# Sequence changes in a minibinder against MsrB

The target is peptide methionine sulfoxide reductase MsrB.

Target sequence: MSDLTSPKVNKSDADWREQLTPEQYHILREHGTERPFTGPYWNSTEKGLYRCAACDEPLFLSDTKFDAGCGWPSYFEPVKPGAVTEHRDSTHGMVRTEIRCANCGGHLGHVFPDGPPPTGLRYCINGHSMVFEPV

Starting binder: MKYSFYEYELEKYDEEKGMYKEALIVYNPKKKKYNVTAYFYDEKTGDAYFYMDTMKNATLEEAKRVAEAFLQ

In silico complex, binder last:
Amino acid sequence: MSDLTSPKVNKSDADWREQLTPEQYHILREHGTERPFTGPYWNSTEKGLYRCAACDEPLFLSDTKFDAGCGWPSYFEPVKPGAVTEHRDSTHGMVRTEIRCANCGGHLGHVFPDGPPPTGLRYCINGHSMVFEPV
Amino acid sequence: MKYSFYEYELEKYDEEKGMYKEALIVYNPKKKKYNVTAYFYDEKTGDAYFYMDTMKNATLEEAKRVAEAFLQ
């Protein structure tokens, strides 16, 4: 029987450390956040698909990417419903909504209600949590 | 070599949080105006923590005032 409470992909910490770069591991598995303007993709304008760096699951289309001016890649919606999961985050004296990859549970970033139309949402995502596939 | 987009980087240590406050003033040449990105930085982990109140499309004077107010 399948376990309905777990991500579809489960690996040990050792397996993730072997597969992922130190930066990717820190972001995806240790809930880190890269400094603004230091990671990949914050200024990218190429057309294509952003995939989870850990499990390769599609997460965001370039069509939903916008310039938030904040130094992280930003999107107004995921590639499809259920591509990401939302989790309450009350760390560091702030209340935020954490975004994780639905397939592997990897930490991606946060979502805020200050985004543009059509959703009014800003998915503020660590560049090191993703790899880009050009069209 | 690292590529830098910000004209000014301002910081101050926040003793209550045990982290730095950092503010970046970034020039937008299309609008000929400045944006402020403000965040907390934990030197021990290398992590940044987003701060929502940023200023967009400001004069340099306005951007400096906002950055300095955040660093208070």
């Amino acid at each position: 029987m399948s376990d309905l409470t777990s991500p579809k992909v489960n690996k040990s910490d050792a397996d993730w450390r072997e597969q992922l770069t130190p930066e990717q591991y820190h972001i995806l598995r240790e809930h880190g956040t890269e400094r603004p303007f230091t990671g990949p993709y914050w200024n990218s304008t190429e057309k294509g698909l952003y995939r989870c760096a850990a499990c390769d699951e599609p997460l965001f289309l370039s069509d939903t990417k916008f310039d938030a001016g904040c130094g992280w890649p930003s999107y107004f919606e995921p590639v499809k419903p259920g591509a990401v999961t939302e989790h309450r985050d009350s760390t560091h004296g702030m209340v935020r909504t954490e975004i994780r990859c639905a397939n592997c549970g990897g930490h991606l970033g946060h979502v805020f209600p200050d985004g543009p139309p059509p959703t009014g949402l800003r998915y503020c995502i660590n560049g090191h949590s993703m790899v880009f596939e050009p069209v | 070599m690292k590529y830098s987009f910000y004209e000014y980087e301002l910081e101050k240590y926040d003793e209550e949080k045990g982290m730095y406050k950092e503010a970046l003033i970034v020039y937008n040449p299309k609008k000929k105006k400045y944006n402020v990105t403000a965040y907390f930085y934990d030197e021990k982990t290398g992590d940044a923590y987003f701060y929502m109140d940023t200023m967009k499309n400001a004069t340099l004077e306005e951007a400096k005032r906002v950055a300095e107010a955040f660093l208070q």

All structures and binding effects described here are computational predictions, not measurements.

## 1. Positions 2 and 49

Incorporating K to P at position 2 and Y to I at position 49 of the binder is predicted to boost affinity. Loop position 2 makes no lasting contact either way. Loop residue I49 keeps the tyrosine's contact with target H92 and adds target M94, a plausible partner for an aliphatic side chain. Binder Y39, F50 and M52 also gain contacts. The mutations cannot be credited separately, and this design becomes the parent for the next.

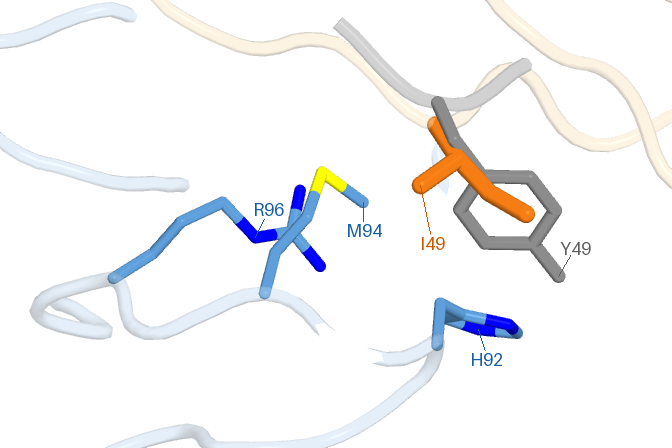
Y to I at position 49 near target H92, M94 and R96, with the old side chain gray, the new one orange and target residues blue. Here and below, any dashes link polar atoms that lie close in one sampled model; the description keeps to bonds found in a majority of the models.

## 2. Positions 17 and 19

Relative to the parent, K to H at position 17 with M to S at position 19 makes the predicted interaction weaker. Loop residue K17 and strand residue M19 graze target H92, whereas their shorter replacements make no stable contact. Binder D47 also loses its hydrogen bond to the target T33 backbone, so the cost may be partly indirect. The parent stays.

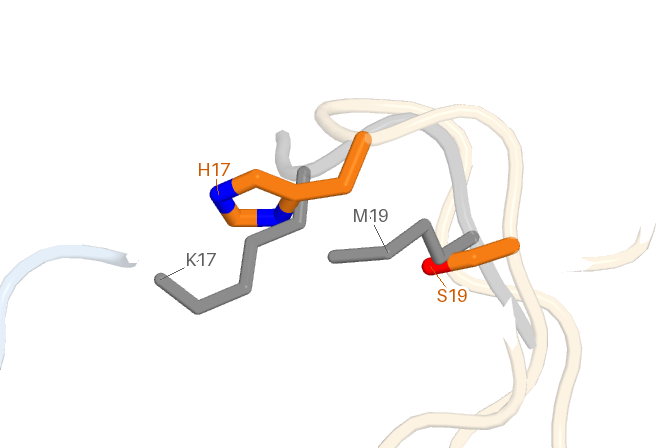
K to H at position 17 and M to S at position 19, with the old binder overlaid on the new pose.

## 3. Positions 4 and 41

The binder bearing S to Y at position 4 and Y to F at position 41 is expected to engage MsrB more tightly than the parent does. Strand position 4 stays off the target, and strand residue F41 rests against target R35 as the tyrosine did. Binder Y39 loses its hydrogen bond to that arginine, so the contacts do not explain the gain. Both mutations are kept.

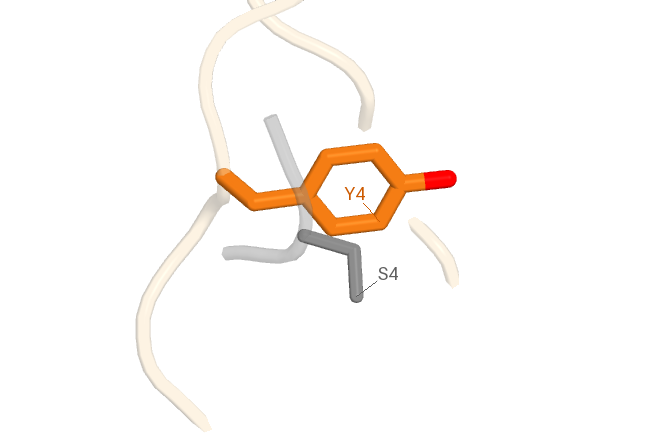
S to Y at position 4, with no target residue near enough to draw.

## 4. Positions 35, 37 and 41

With N to E at position 35, T to F at position 37 and F to K at position 41, predicted binding worsens greatly. In the parent, this strand hydrogen-bonds to the backbone of target G69 and C70 and lies against target R35, P36 and W72. The mutant cannot be placed reliably, so its contacts are unknown. Crowding by binder F37 is one possible cause, and the design is discarded.

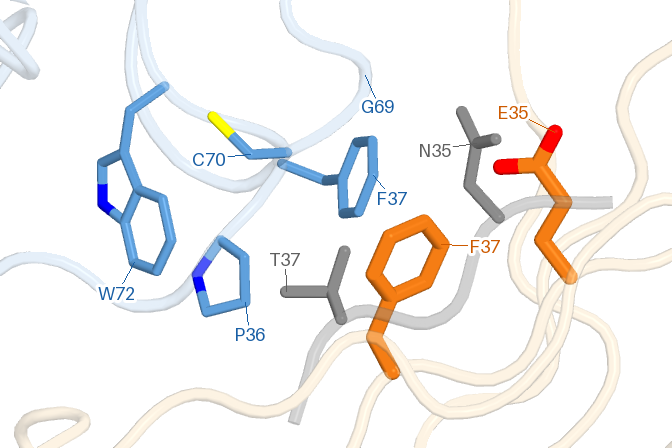
T to F at position 37 and N to E at position 35, with target P36, F37, G69, C70 and W72.

## 5. Positions 37 and 50

Incorporating T to V at position 37 and F to Q at position 50 leaves predicted affinity about the same. Valine lacks the hydroxyl that bonds to the target C70 backbone, but reaches target F37. Loop residue Q50 keeps contact with target W72 and adds hydrogen bonds to target H110 and C124, while binder D47 loses its bond to target T33. Gains and losses may cancel, and the parent is retained.

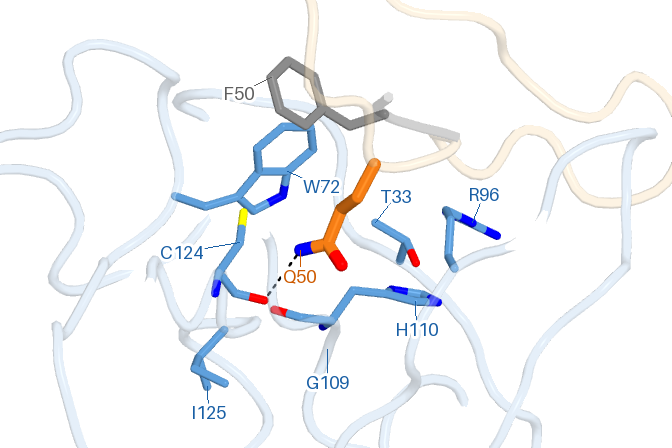
F to Q at position 50 among target T33, W72, R96, H110 and C124.

## 6. Positions 6 and 37

Relative to the parent, Y to V at position 6 with T to V at position 37 makes the modelled interaction neither clearly stronger nor weaker. On the first strand, V6 meets target F37, which the tyrosine did not. V37 stays against target P36 and C70 but gives up the hydrogen bond and target W72, perhaps offsetting that gain. The design is not adopted.

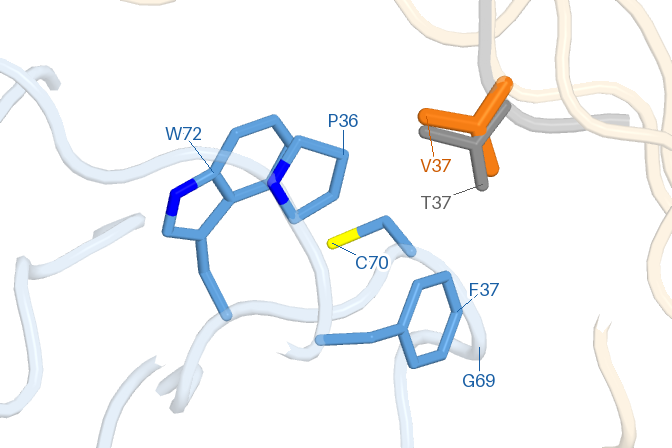
T to V at position 37 beside target P36, F37, C70 and W72.

## 7. Positions 6 and 51

The binder bearing Y to V at position 6 and Y to D at position 51 is predicted to engage MsrB more tightly than the parent does. V6 again meets target F37, and loop residue D51 touches target M94 as the tyrosine did. Comparison with design 6 hints that aspartate contributes, although position 37 also differs and the contacts give no clear reason. Both mutations pass into the parent.

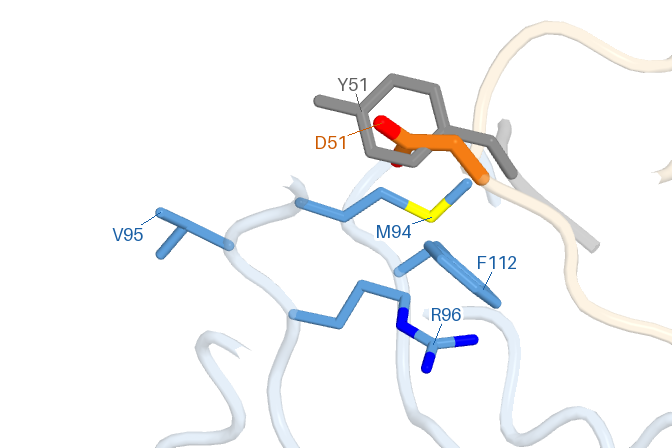
Y to D at position 51 near target M94, R96 and F112.

## 8. Positions 35 and 52

Computed binding with N to L at position 35 and M to I at position 52 worsens sharply. On the strand, leucine cannot reproduce the asparagine's hydrogen bond to the target G69 backbone. In the loop, M52 spans target F112, P113 and D114, whereas isoleucine only brushes F112, probably because it is shorter and branched. Either loss could dominate, and neither mutation is kept.

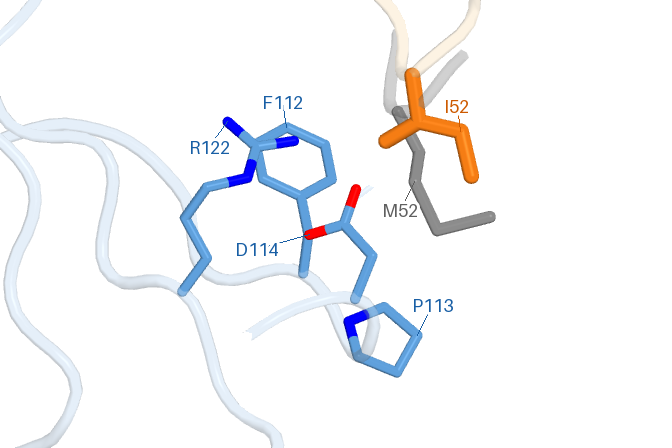
M to I at position 52 with target F112, P113, D114 and R122.

## 9. Positions 50 and 58

Incorporating F to P at position 50 and A to V at position 58 is expected to reduce affinity greatly. P50 still touches target W72 but loses target F112 and C124. The binder's backbone hydrogen bond to target R96 also disappears, possibly because proline constrains the loop. Strand position 58 makes no lasting contact either way, leaving proline the likelier cause. The parent stands.

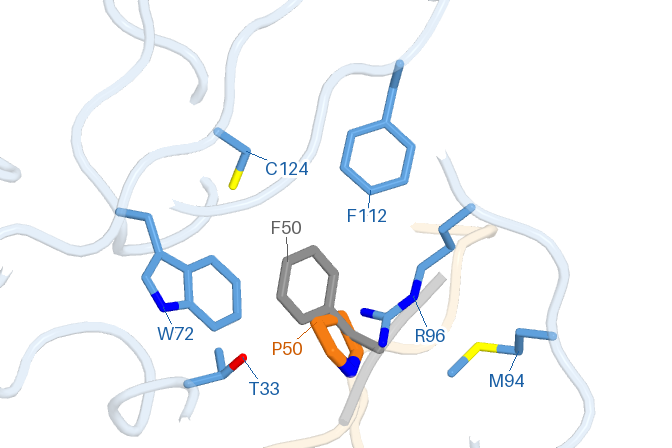
F to P at position 50 among target W72, R96, F112 and C124.

## 10. Positions 39 and 47

Relative to the parent, Y to M at position 39 with D to T at position 47 makes the predicted interaction far weaker. Strand residue M39 preserves the contact with target P36. Loop residue T47 still bonds to the target T33 backbone but loses target H26, suggesting that the carboxylate is a better hydrogen-bond partner for this histidine. Losing the aromatic ring may also matter, and both mutations are dropped.

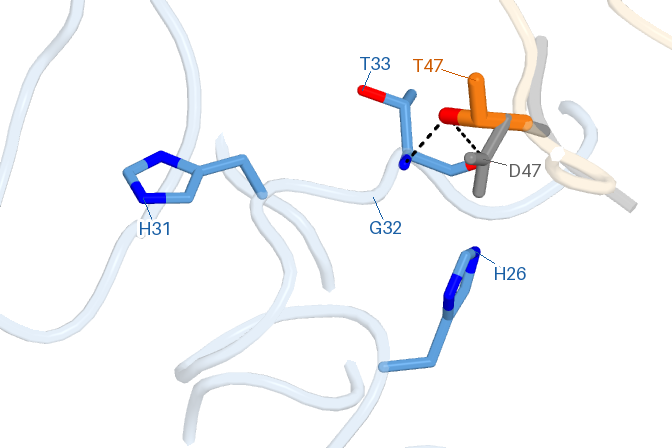
D to T at position 47 near target H26, G32 and T33.

## 11. Positions 1, 37 and 50

The binder bearing M to Q at position 1, T to V at position 37 and F to Q at position 50 is computed to engage MsrB more tightly than the parent does. Terminal Q1 newly grazes target N43, and V37 trades its predecessor's hydrogen bond for nonpolar contact with target F37 and C70. Q50 retains the phenylalanine's contacts while its amide adds bonds to target H110 and the C124 backbone. Binder Y3 and D42 gain hydrogen bonds to target D67 and H92, respectively.

Since V37 with Q50 is neutral in design 5, the benefit may depend on Q1 or on the inherited V6 and D51. All three mutations are carried forward.

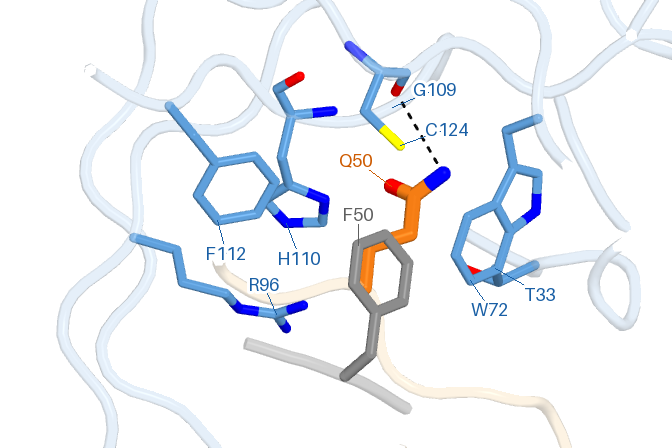
F to Q at position 50 with target T33, W72, H110, F112 and C124.

## 12. Positions 2 and 51

Predicted binding with P to K at position 2 and D to Y at position 51 worsens. Both restore starting residues. K2 loses the proline's contact with target N43, while Y51 keeps a backbone hydrogen bond to target R122 but here leaves target M94. The result agrees with designs 1 and 7 without isolating either position, and the parent is unchanged.

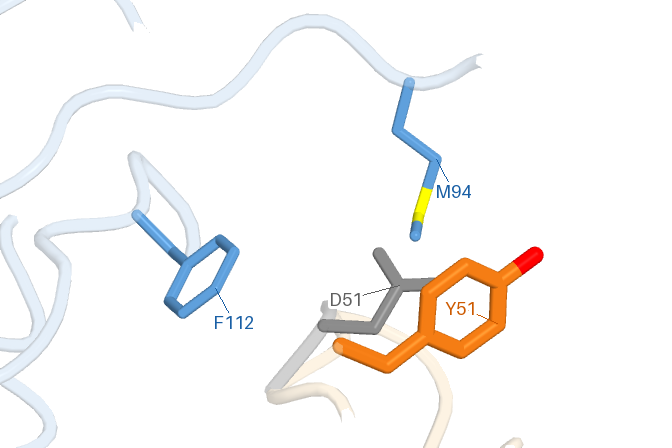
D to Y at position 51 beside target M94 and F112.

## 13. Positions 2, 52 and 53

Incorporating P to N at position 2, M to I at position 52 and D to K at position 53 is predicted to reduce affinity severely. Although N2 gains hydrogen bonds to target N43, I52 shifts from target F112, P113 and D114 to C70 and W72. K53 loses the aspartate's backbone bond to target D114 and its salt bridge with target R122, which may repel lysine. The loop appears displaced, and the design is set aside.

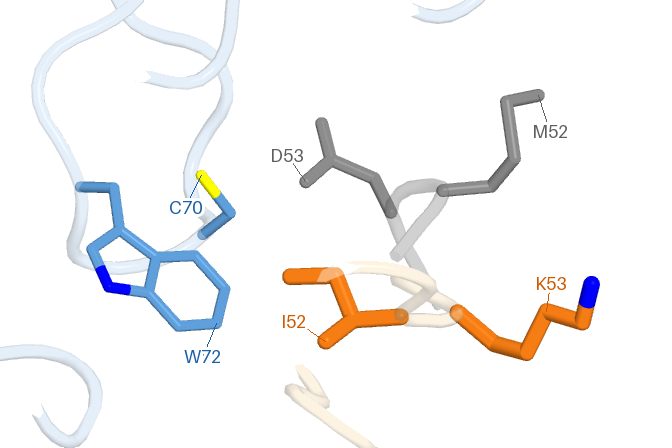
M to I at position 52 and D to K at position 53, with target C70 and W72 and the old binder overlaid on the new pose.

## 14. Positions 48 and 51

Relative to the parent, A to K at position 48 with D to Y at position 51 makes the computed interaction far weaker. No reliable binding geometry emerges. In the parent, loop residue A48 sits against target R35 and W72, where a long cationic side chain could meet crowding and repulsion. Earlier parents tolerate Y51, so lysine is the stronger suspect. Neither mutation is retained.

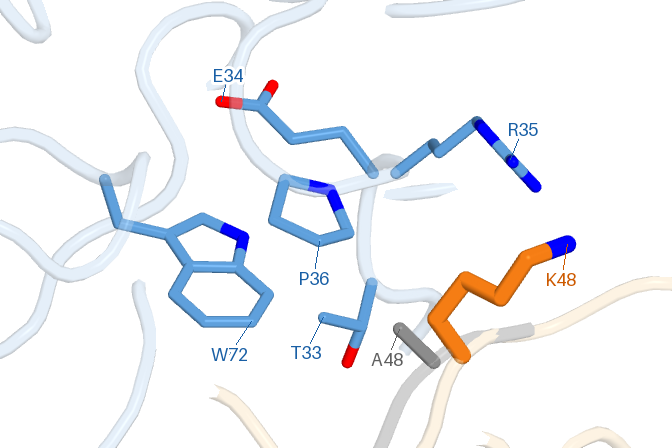
A to K at position 48 near target T33, R35 and W72.

## 15. Positions 50 and 51

The binder bearing Q to P at position 50 and D to N at position 51 is expected to engage MsrB much less tightly than the parent does. P50 touches target T33 and W72 but forfeits all the glutamine's hydrogen bonds, and N51 loses target M94 and R122. As in design 9, proline plausibly distorts the loop. The parent remains.

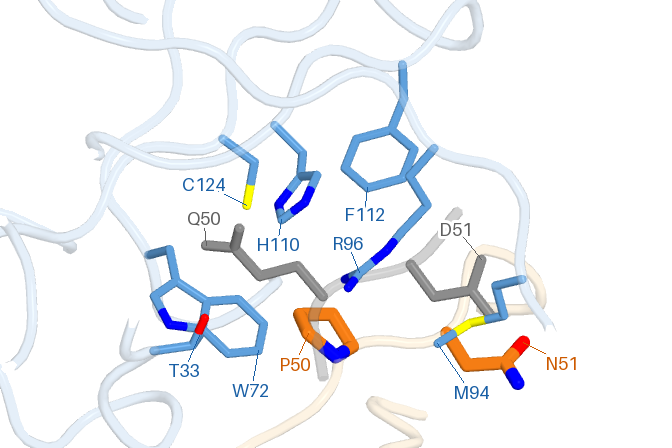
Q to P at position 50 and D to N at position 51, among target T33, W72, M94, R96 and H110.

## 16. Positions 1 and 53

Predicted binding with Q to A at position 1 and D to S at position 53 roughly holds. A1 grazes target N43 as the glutamine did. S53 keeps the backbone hydrogen bond to target D114 but loses the salt bridge with target R122, a cost perhaps balanced by removing a negative charge near D114. The design does not replace the parent.

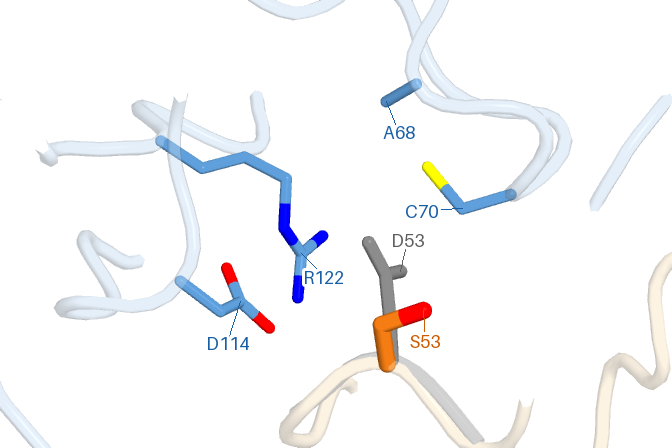
D to S at position 53 with target A68, C70, D114 and R122.

## The final design and what MsrB favors

Design 11 is the best overall, with a confidently modelled interface and far better predicted binding than the start. It carries the new residues Q1, P2, Y4, V6, V37, F41, I49, Q50 and D51.

Final binder: QPYYFVEYELEKYDEEKGMYKEALIVYNPKKKKYNVVAYFFDEKTGDAIQDMDTMKNATLEEAKRVAEAFLQ

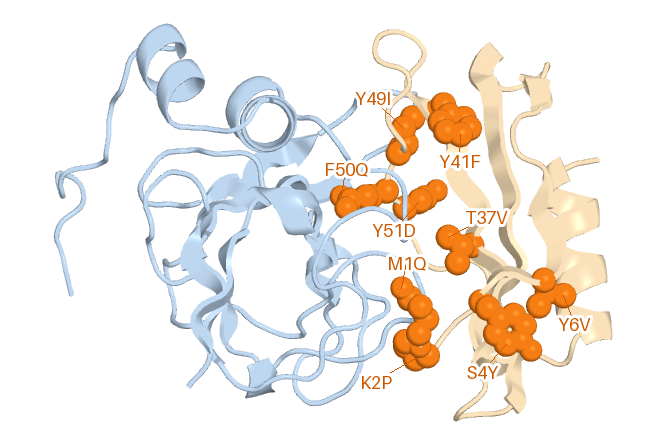
The final complex, with the target pale blue, the binder pale orange and side chains that differ from the start as orange spheres.

Because mutations come in groups, preferences at single positions are inferences. The predictions place much of the interface on binder loop 47–53. They favor aspartate at 47 for target H26, a small residue at 48, an aliphatic one at 49 for target H92 and M94, and a long, flexible methionine at 52 for target F112 and P113. Position 50 accepts phenylalanine or glutamine against target W72, with glutamine adding hydrogen bonds. Aspartate appears preferred at 51, while 53 accepts aspartate or serine.

Outside this loop, the predictions favor compact valine or threonine at 37 against target P36 and C70, asparagine at 35 for the target G69 backbone, aromatic residues at 39 and 41, and proline at 2. They disfavor designs with proline at 50, isoleucine at 52, lysine at 41, 48 or 53 near the target's arginines, or a bulky ring at 37.